User: Which surface does this minibinder cover on its target, a GIY-YIG nuclease family protein from Streptomyces?

Target sequence: MSHRPHDEPTAVYRLYDATGVLLYVGASWNPEFRWEQHRTRKHWAHLVALRTEEWHPDRPSALAAEKAAIATEKPVYDNSWRHSQTGDRPEWLDPGGKQTVIYGLTSEIDAGRYAVGHVLQTGPVGRRFGVARATASSAMNEMTDRGLLKLWYHGRYRVLASRPSLN

Starting binder: EEEEEEEEEELRRRGRRNLLQIPNPNGEFLYYVVIPNGERFIVEDPDGRERRISEEEFFEELEQNPLLGPRLIRLIRRLIRRWRRRR

Predicted structure:
Amino acid sequence: MSHRPHDEPTAVYRLYDATGVLLYVGASWNPEFRWEQHRTRKHWAHLVALRTEEWHPDRPSALAAEKAAIATEKPVYDNSWRHSQTGDRPEWLDPGGKQTVIYGLTSEIDAGRYAVGHVLQTGPVGRRFGVARATASSAMNEMTDRGLLKLWYHGRYRVLASRPSLN
Amino acid sequence: EEEEEEEEEELRRRGRRNLLQIPNPNGEFLYYVVIPNGERFIVEDPDGRERRISEEEFFEELEQNPLLGPRLIRLIRRLIRRWRRRR
Repeated sequence: MSHRPHDEPTAVYRLYDATGVLLYVGASWNPEFRWEQHRTRKHWAHLVALRTEEWHPDRPSALAAEKAAIATEKPVYDNSWRHSQTGDRPEWLDPGGKQTVIYGLTSEIDAGRYAVGHVLQTGPVGRRFGVARATASSAMNEMTDRGLLKLWYHGRYRVLASRPSLN
Repeated sequence: EEEEEEEEEELRRRGRRNLLQIPNPNGEFLYYVVIPNGERFIVEDPDGRERRISEEEFFEELEQNPLLGPRLIRLIRRLIRRWRRRR
């Protein structure tokens, strides 16, 4: 019956944060509509600072490119929208959402959004990022190992000095 | 109608151009159409007006954008270089 959906030009789109980290790769004949869905539904959408579109002549070619891009470029949040049971991210790519927290908090710290010594708590962090409290704790412990946070008190971490951009 | 149909077919045959969408301070995205070889840029302002600019003018605009740091601008340079190579 309809042959147009397979023949319609389709974009492979990418969403990046302010530091150039690849957040998401998707494919859509209407990437603006998909962006509006992400803006209203995804906690990470506020981090997006660059959107790109690479248009393909038809949907099969775009889907093949999307699959290759996801496998190669490893976006933080990929392909979760199709039949995902946990929203935007597949469990195997970011189990429990740990990388989501690390990425989100690191980006905010790098942008200077927290004063040095600001206290972040695992409970509120977990709620903000939509992850379990234990996952937020695990992420923040890893950030502590990386020198971005310092454990201060039960479930409370202080933000260390922002790092300057590397050139 | 016939002219519009021909344009649509020509775009389909040539493939699609690459787009950059960069936020402005009031929360809207500016659209930059990058011709695959990277020689010309078409900017669509939030008002829908189009401007044709050079690559030099494009990066001057990026450097004036307070939402973009040097790391992101370097990423954009790499993307444009890659798109030229793919052409």

Advisor: It covers an exposed strand and the surface beside it. The binder's first strand pairs with the target strand around R51 and E53, while its third helix lies across target Y16, L50 and the A18–G20 loop. All structures and binding effects here are computed, not measured in a laboratory.

User: The first step is P23E/L75F. Binder P23 touches target A49, and binder L75 rests against target Y16 and G20. What happens?

Advisor: The variant is predicted to bind far more weakly, so the start remains the parent sequence. E23 forms salt bridges with target R39 and R51, and F75 reaches target L50, but the binder moves and loses contacts with target E32, W35 and E53. The new contacts may come at the expense of the overall fit, though neither replacement can be blamed alone.

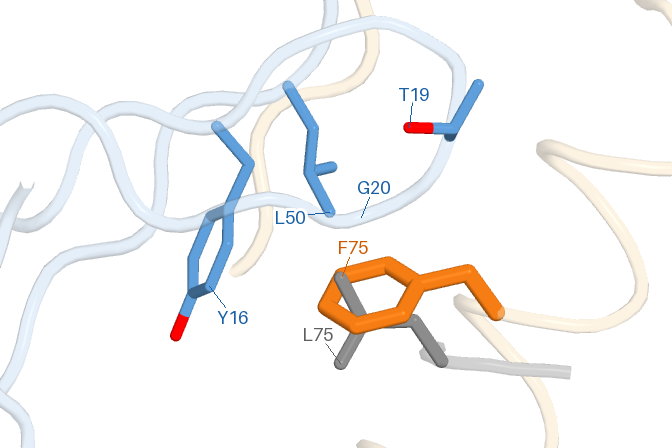
L75F near target Y16, T19, G20 and L50, with the old side chain gray, the new one orange and target residues blue. Only one of the repeated predictions is pictured each time, with dashes for its possible hydrogen bonds; the description keeps to bonds found in a majority of the models.

User: What about L75R alone, at that leucine against target Y16 and G20?

Advisor: This is a much poorer predicted binder and is dropped. No reliable placement emerges, so its contacts are unknown. A charged side chain probably suits this largely nonpolar patch badly.

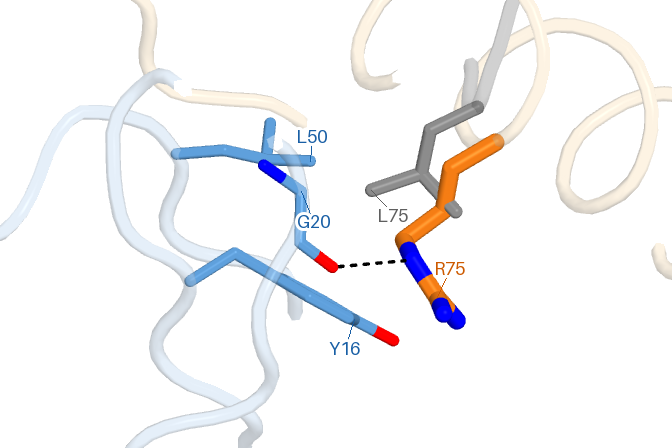
L75R with target Y16, G20 and L50.

User: Binder Q21 pairs with the backbone of target R51 and hydrogen-bonds to R51 and E53. How does Q21Y fare?

Advisor: It is predicted to improve binding and becomes the parent sequence. Y21 keeps the backbone pairing and a hydrogen bond to target E53, although binder Y31 loses target E32. The ring plausibly offers a broader surface to the long side chains of target R51 and E53.

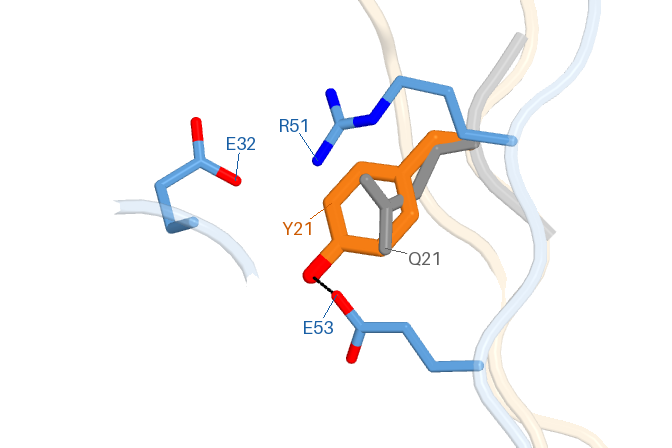
Q21Y with target E32, R51 and E53.

User: Next is P23Y/L75R, replacing the proline on target A49 and the leucine on target Y16 and G20.

Advisor: The pair is predicted to bind worse and is not kept. The binder settles differently, with Y23 bonding to the backbone of target A49 and contacting W35 and R51. Binder R75 touches target Y16 and hydrogen-bonds to the G20 backbone. Given its earlier result alone, the arginine is the likelier liability.

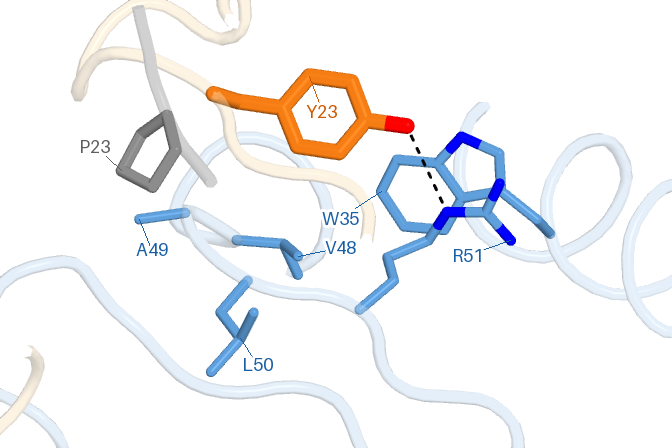
P23Y with target W35 and V48–R51, the old binder overlaid on the new pose.

User: And P23Y/R52F/N65E/G69N? Binder P23 touches target A49, while the other three make no lasting contact with the target.

Advisor: This is a better predicted binder, and all four replacements enter the parent sequence. Y23 hydrogen-bonds to target R51 and to the backbone of A49. Unlike proline, tyrosine has a backbone NH to donate, which may extend the strand pairing. Binder N69 now touches target T19, while binder F52 and E65 stay off the interface. No single replacement can take the credit.

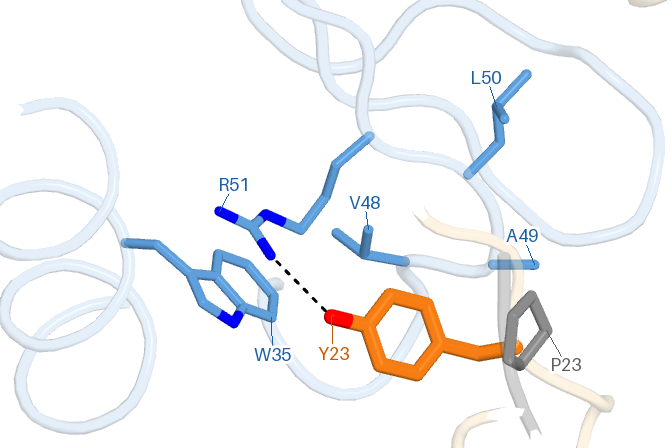
P23Y with target W35 and V48–R51.

User: Binder L19 pairs with and leans on target E53, and binder Y23 engages target A49 and R51. What does L19E/Y23E do?

Advisor: It is predicted to impair binding, so the parent sequence stands. Both backbone bonds survive, and E23 gains a salt bridge with target R39. However, E19 brings a negative charge near target E53, and the tyrosine's contacts with target R51 disappear. Either could outweigh the gain.

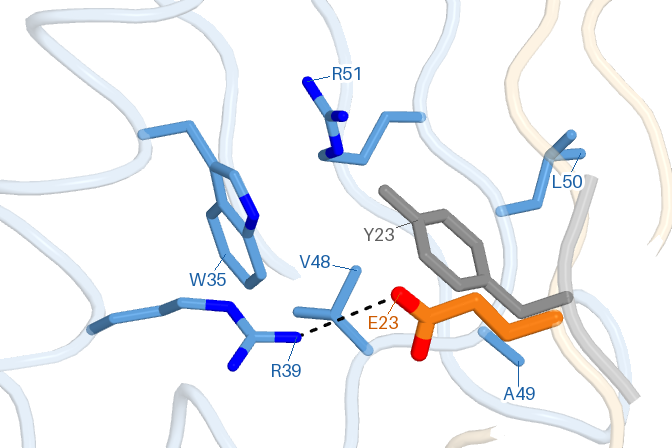
Y23E with target W35, R39 and V48–R51.

User: Binder R17 makes a backbone hydrogen bond with target W55. How about R17Y?

Advisor: The variant is predicted to bind more weakly and is set aside. Y17 keeps that bond and lies against target W55 and H154, but the binder repositions and its W83 loses target E54. Accommodating the ring may disturb contacts elsewhere.

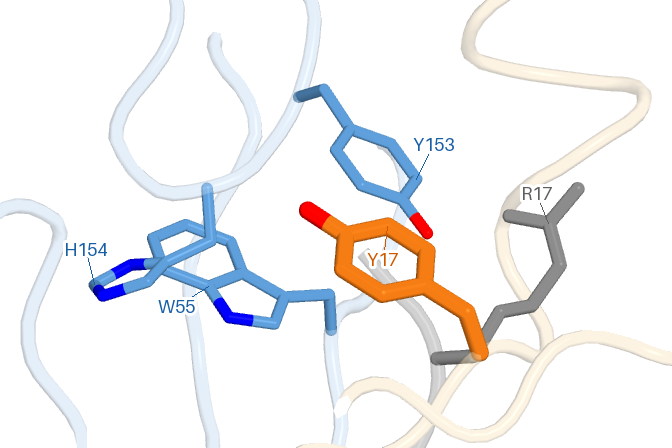
R17Y with target W55, Y153 and H154, the old binder overlaid on the new pose.

User: What about N69S, where the binder's asparagine touches target T19?

Advisor: The result is a poorer predicted binder, so N69 stays. Serine hydrogen-bonds to the backbone of target A18 but gives up T19. It may be too short to cover this loop as well.

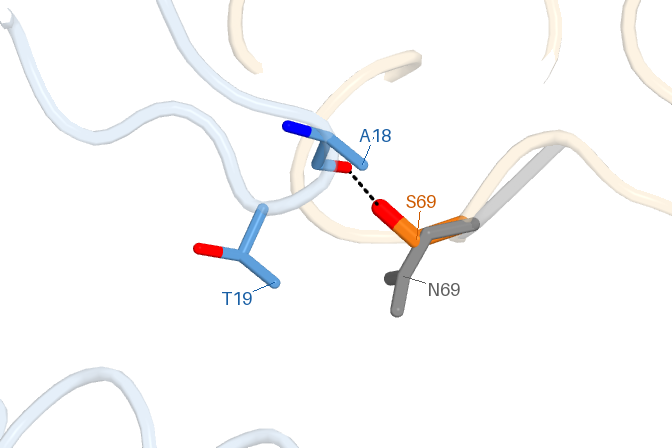
N69S with target A18 and T19, the old binder overlaid on the new pose.

User: Binder R16 lies against target W55. Does R16P matter?

Advisor: Predicted binding is essentially unchanged, and the parent sequence keeps R16. Proline only grazes target W55, which suggests that this side-chain contact contributes little.

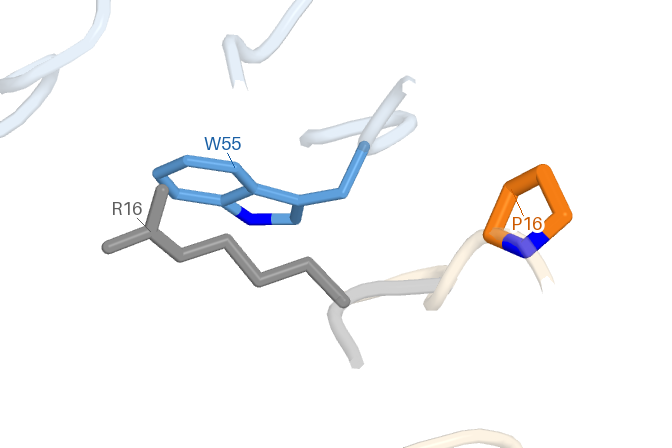
R16P with target W55.

User: Binder L72, in the third helix, sits against target A18 and L50. What does L72P do?

Advisor: It is predicted to impair binding severely and is rejected. P72 touches target T19 instead, and binder N69 loses its contact there. Proline removes the leucine's hydrophobic reach and probably distorts the helix too.

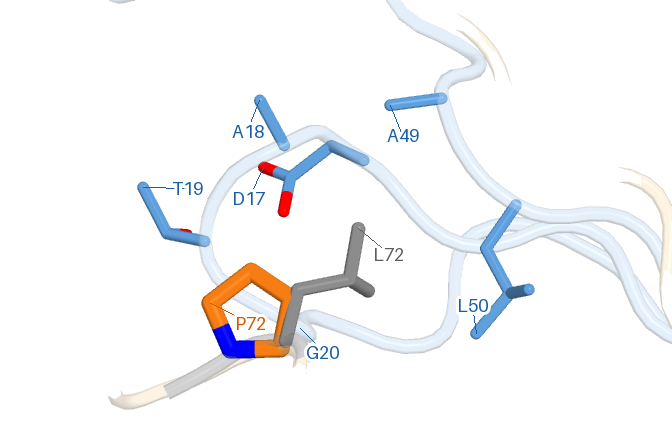
L72P with target D17–G20, A49 and L50.

User: The next step is L19V/Y21F/L72M/L75F. Binder L19 and Y21 lie along target E53 and R51, binder L72 meets target A18 and L50, and binder L75 meets target Y16 and G20.

Advisor: Together they are predicted to bind worse, and none is kept. F21, M72 and F75 preserve the old contacts, with F75 adding target L50, but V19 retains only its backbone bond. Binder N69, L79 and W83 lose contacts with target T19, Y16 and E54, respectively. Shape may matter as well as hydrophobicity, though the cause is not isolated.

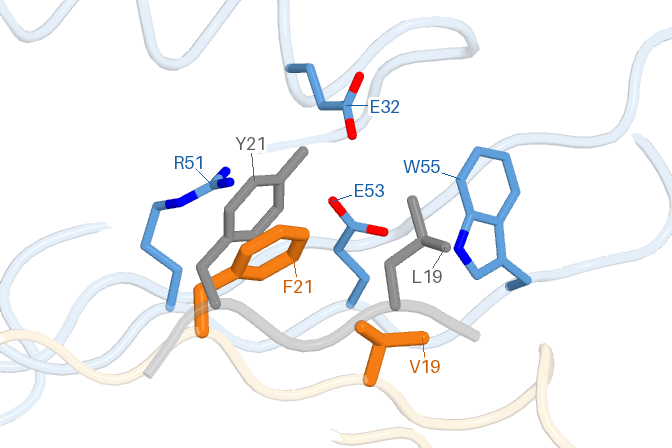
Y21F and L19V with target E32, R51, E53 and W55.

User: Back at binder R17, with its backbone bond to target W55, what about R17K?

Advisor: It is predicted to bind about equally well, and the parent sequence is unchanged. Lysine keeps the backbone bond and, being similarly flexible and positive, probably asks for little adjustment.

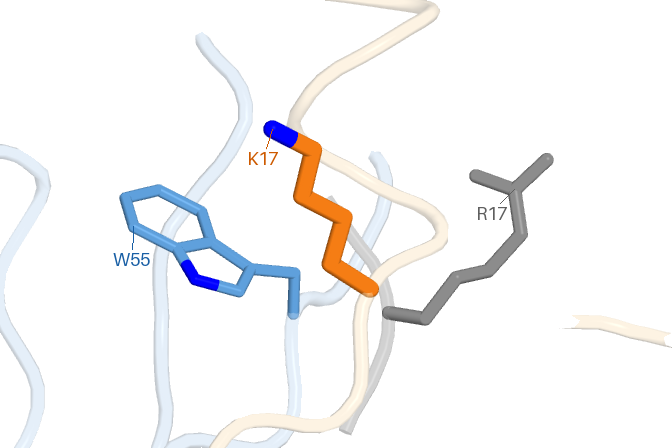
R17K with target W55.

User: Now L19V/R71Y/L75E/I76S. In the binder, L19 contacts target E53, R71 brushes target T19, L75 covers target Y16 and G20, and I76 rests on target L50.

Advisor: This is a far poorer predicted binder and is discarded. V19 holds target E53 and Y71 settles against target T19, but E75 loses target G20 and S76 scarcely reaches target L50. Making the helix's hydrophobic face polar is the likely cost, although the replacements are not separated.

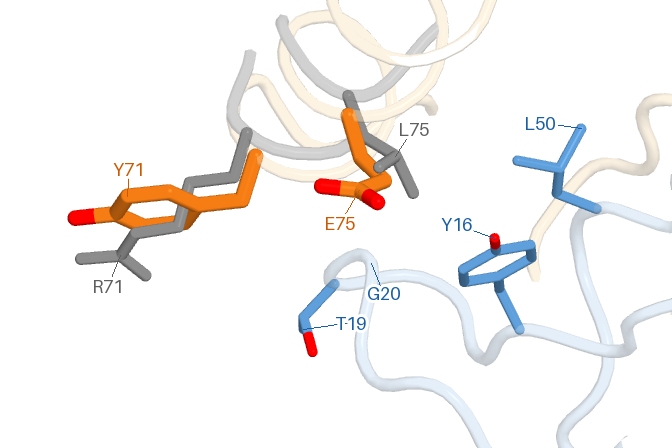
R71Y and L75E with target Y16, T19, G20 and L50.

User: How does L19R/L67E fare? Binder L19 pairs with and touches target E53, and binder L67 has no persistent target contact.

Advisor: The pair is predicted to bind more tightly and becomes the parent sequence. R19 keeps the leucine's contacts and adds a salt bridge with target E53. Binder N18 gains target E54 and the W55 backbone, while binder Y21 loses target E53 and binder W83 loses target E54. Charge pairing is a plausible reason, fitting the earlier setback with glutamate at binder position 19. E67 stays off the interface but could contribute indirectly.

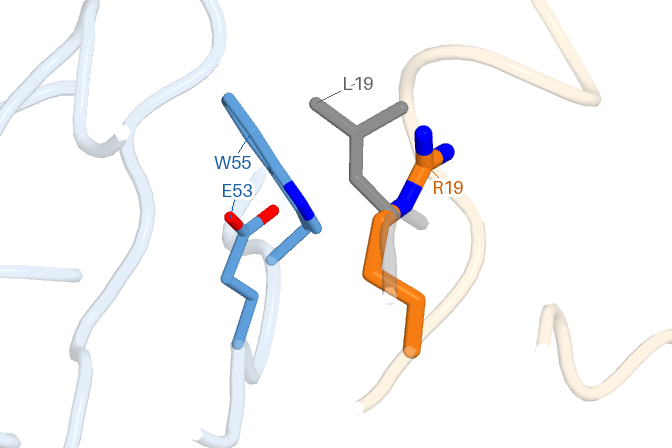
L19R with target E53 and W55.

User: Binder L20 touches target L50 and T52, and binder N69 touches target T19. What about L20Y/N69A?

Advisor: It is predicted to bind much worse, so both original residues stay. Y20 keeps the same partners, but A69 only skims target A18 and L166. Binder R19 loses its salt bridge, and binder W83 leaves target T52. The larger ring may crowd the interface, while alanine, like serine, may be too small for the loop.

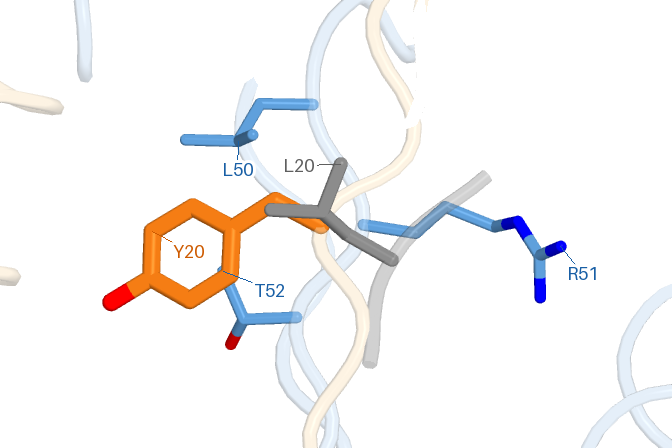
L20Y with target L50, R51 and T52.

User: Consider R19A/Y23P/N69S/W83F. Binder R19 forms a salt bridge with target E53, binder Y23 engages target A49 and R51, binder N69 touches target T19, and binder W83 touches target T52.

Advisor: The set is predicted to impair binding greatly and is not adopted. A19 loses the salt bridge, and P23 loses both the backbone bond to target A49 and the hold on R51. S69 trades target T19 for the A18 backbone, and F83 makes only faint contact with target T52 and E53. These losses probably add up.

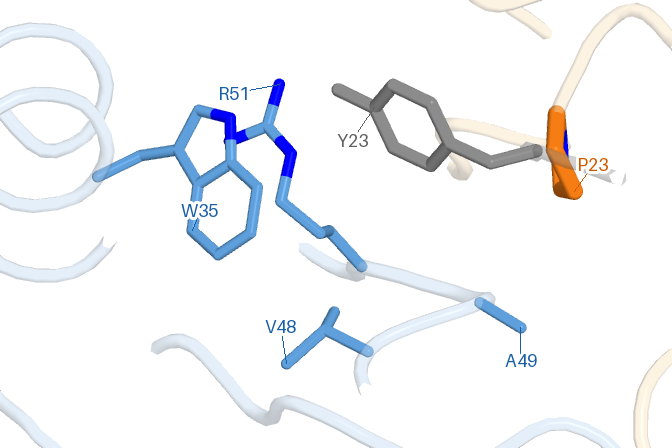
Y23P with target W35, V48, A49 and R51.

User: Which design comes out best overall?

Advisor: The one carrying L19R/Q21Y/P23Y/R52F/N65E/L67E/G69N. It is a far better predicted binder than the start, and its interface is modelled with confidence.

Final binder: EEEEEEEEEELRRRGRRNRLYIYNPNGEFLYYVVIPNGERFIVEDPDGRERFISEEEFFEELEQEPELNPRLIRLIRRLIRRWRRRR

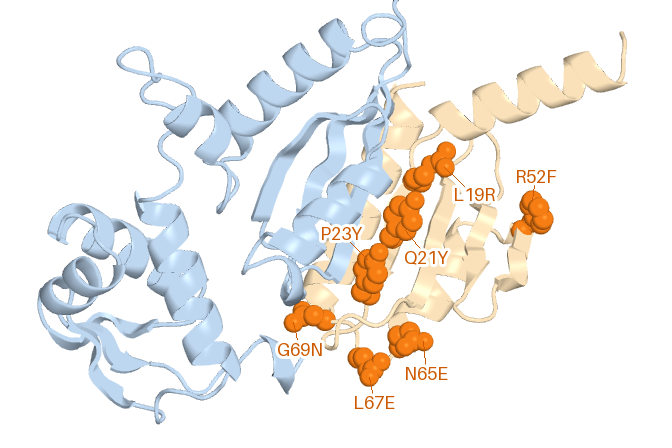
The final complex, with the target pale blue, the binder pale orange and side chains that differ from the start as orange spheres.

User: So what does this target want from a binder?

Advisor: The predictions favor a strand that pairs with the backbone of target A49, R51 and E53. On that strand, they favor arginine at binder position 19 to meet target E53, and tyrosines at 21 and 23 to lie against target R51. The support for Y21 is the most direct, since that replacement is made alone.

Alongside, they favor aliphatic side chains at binder positions 20, 72, 75 and 76, covering target L50, Y16 and the A18–G20 loop, with asparagine at binder position 69 against target T19. In the final model, binder L79 also touches target Y16, binder W83 rests on target T52, and binder R82 and R86 form salt bridges with target E54, though none of these is varied alone.

They disfavor charge at binder position 75, proline at 72, small residues at 69 and tyrosine at 17. With less certainty, because the replacements come in groups, they also disfavor glutamate at 19 or 23, proline at 23, aromatic rings at 20 or 75, and serine at 76.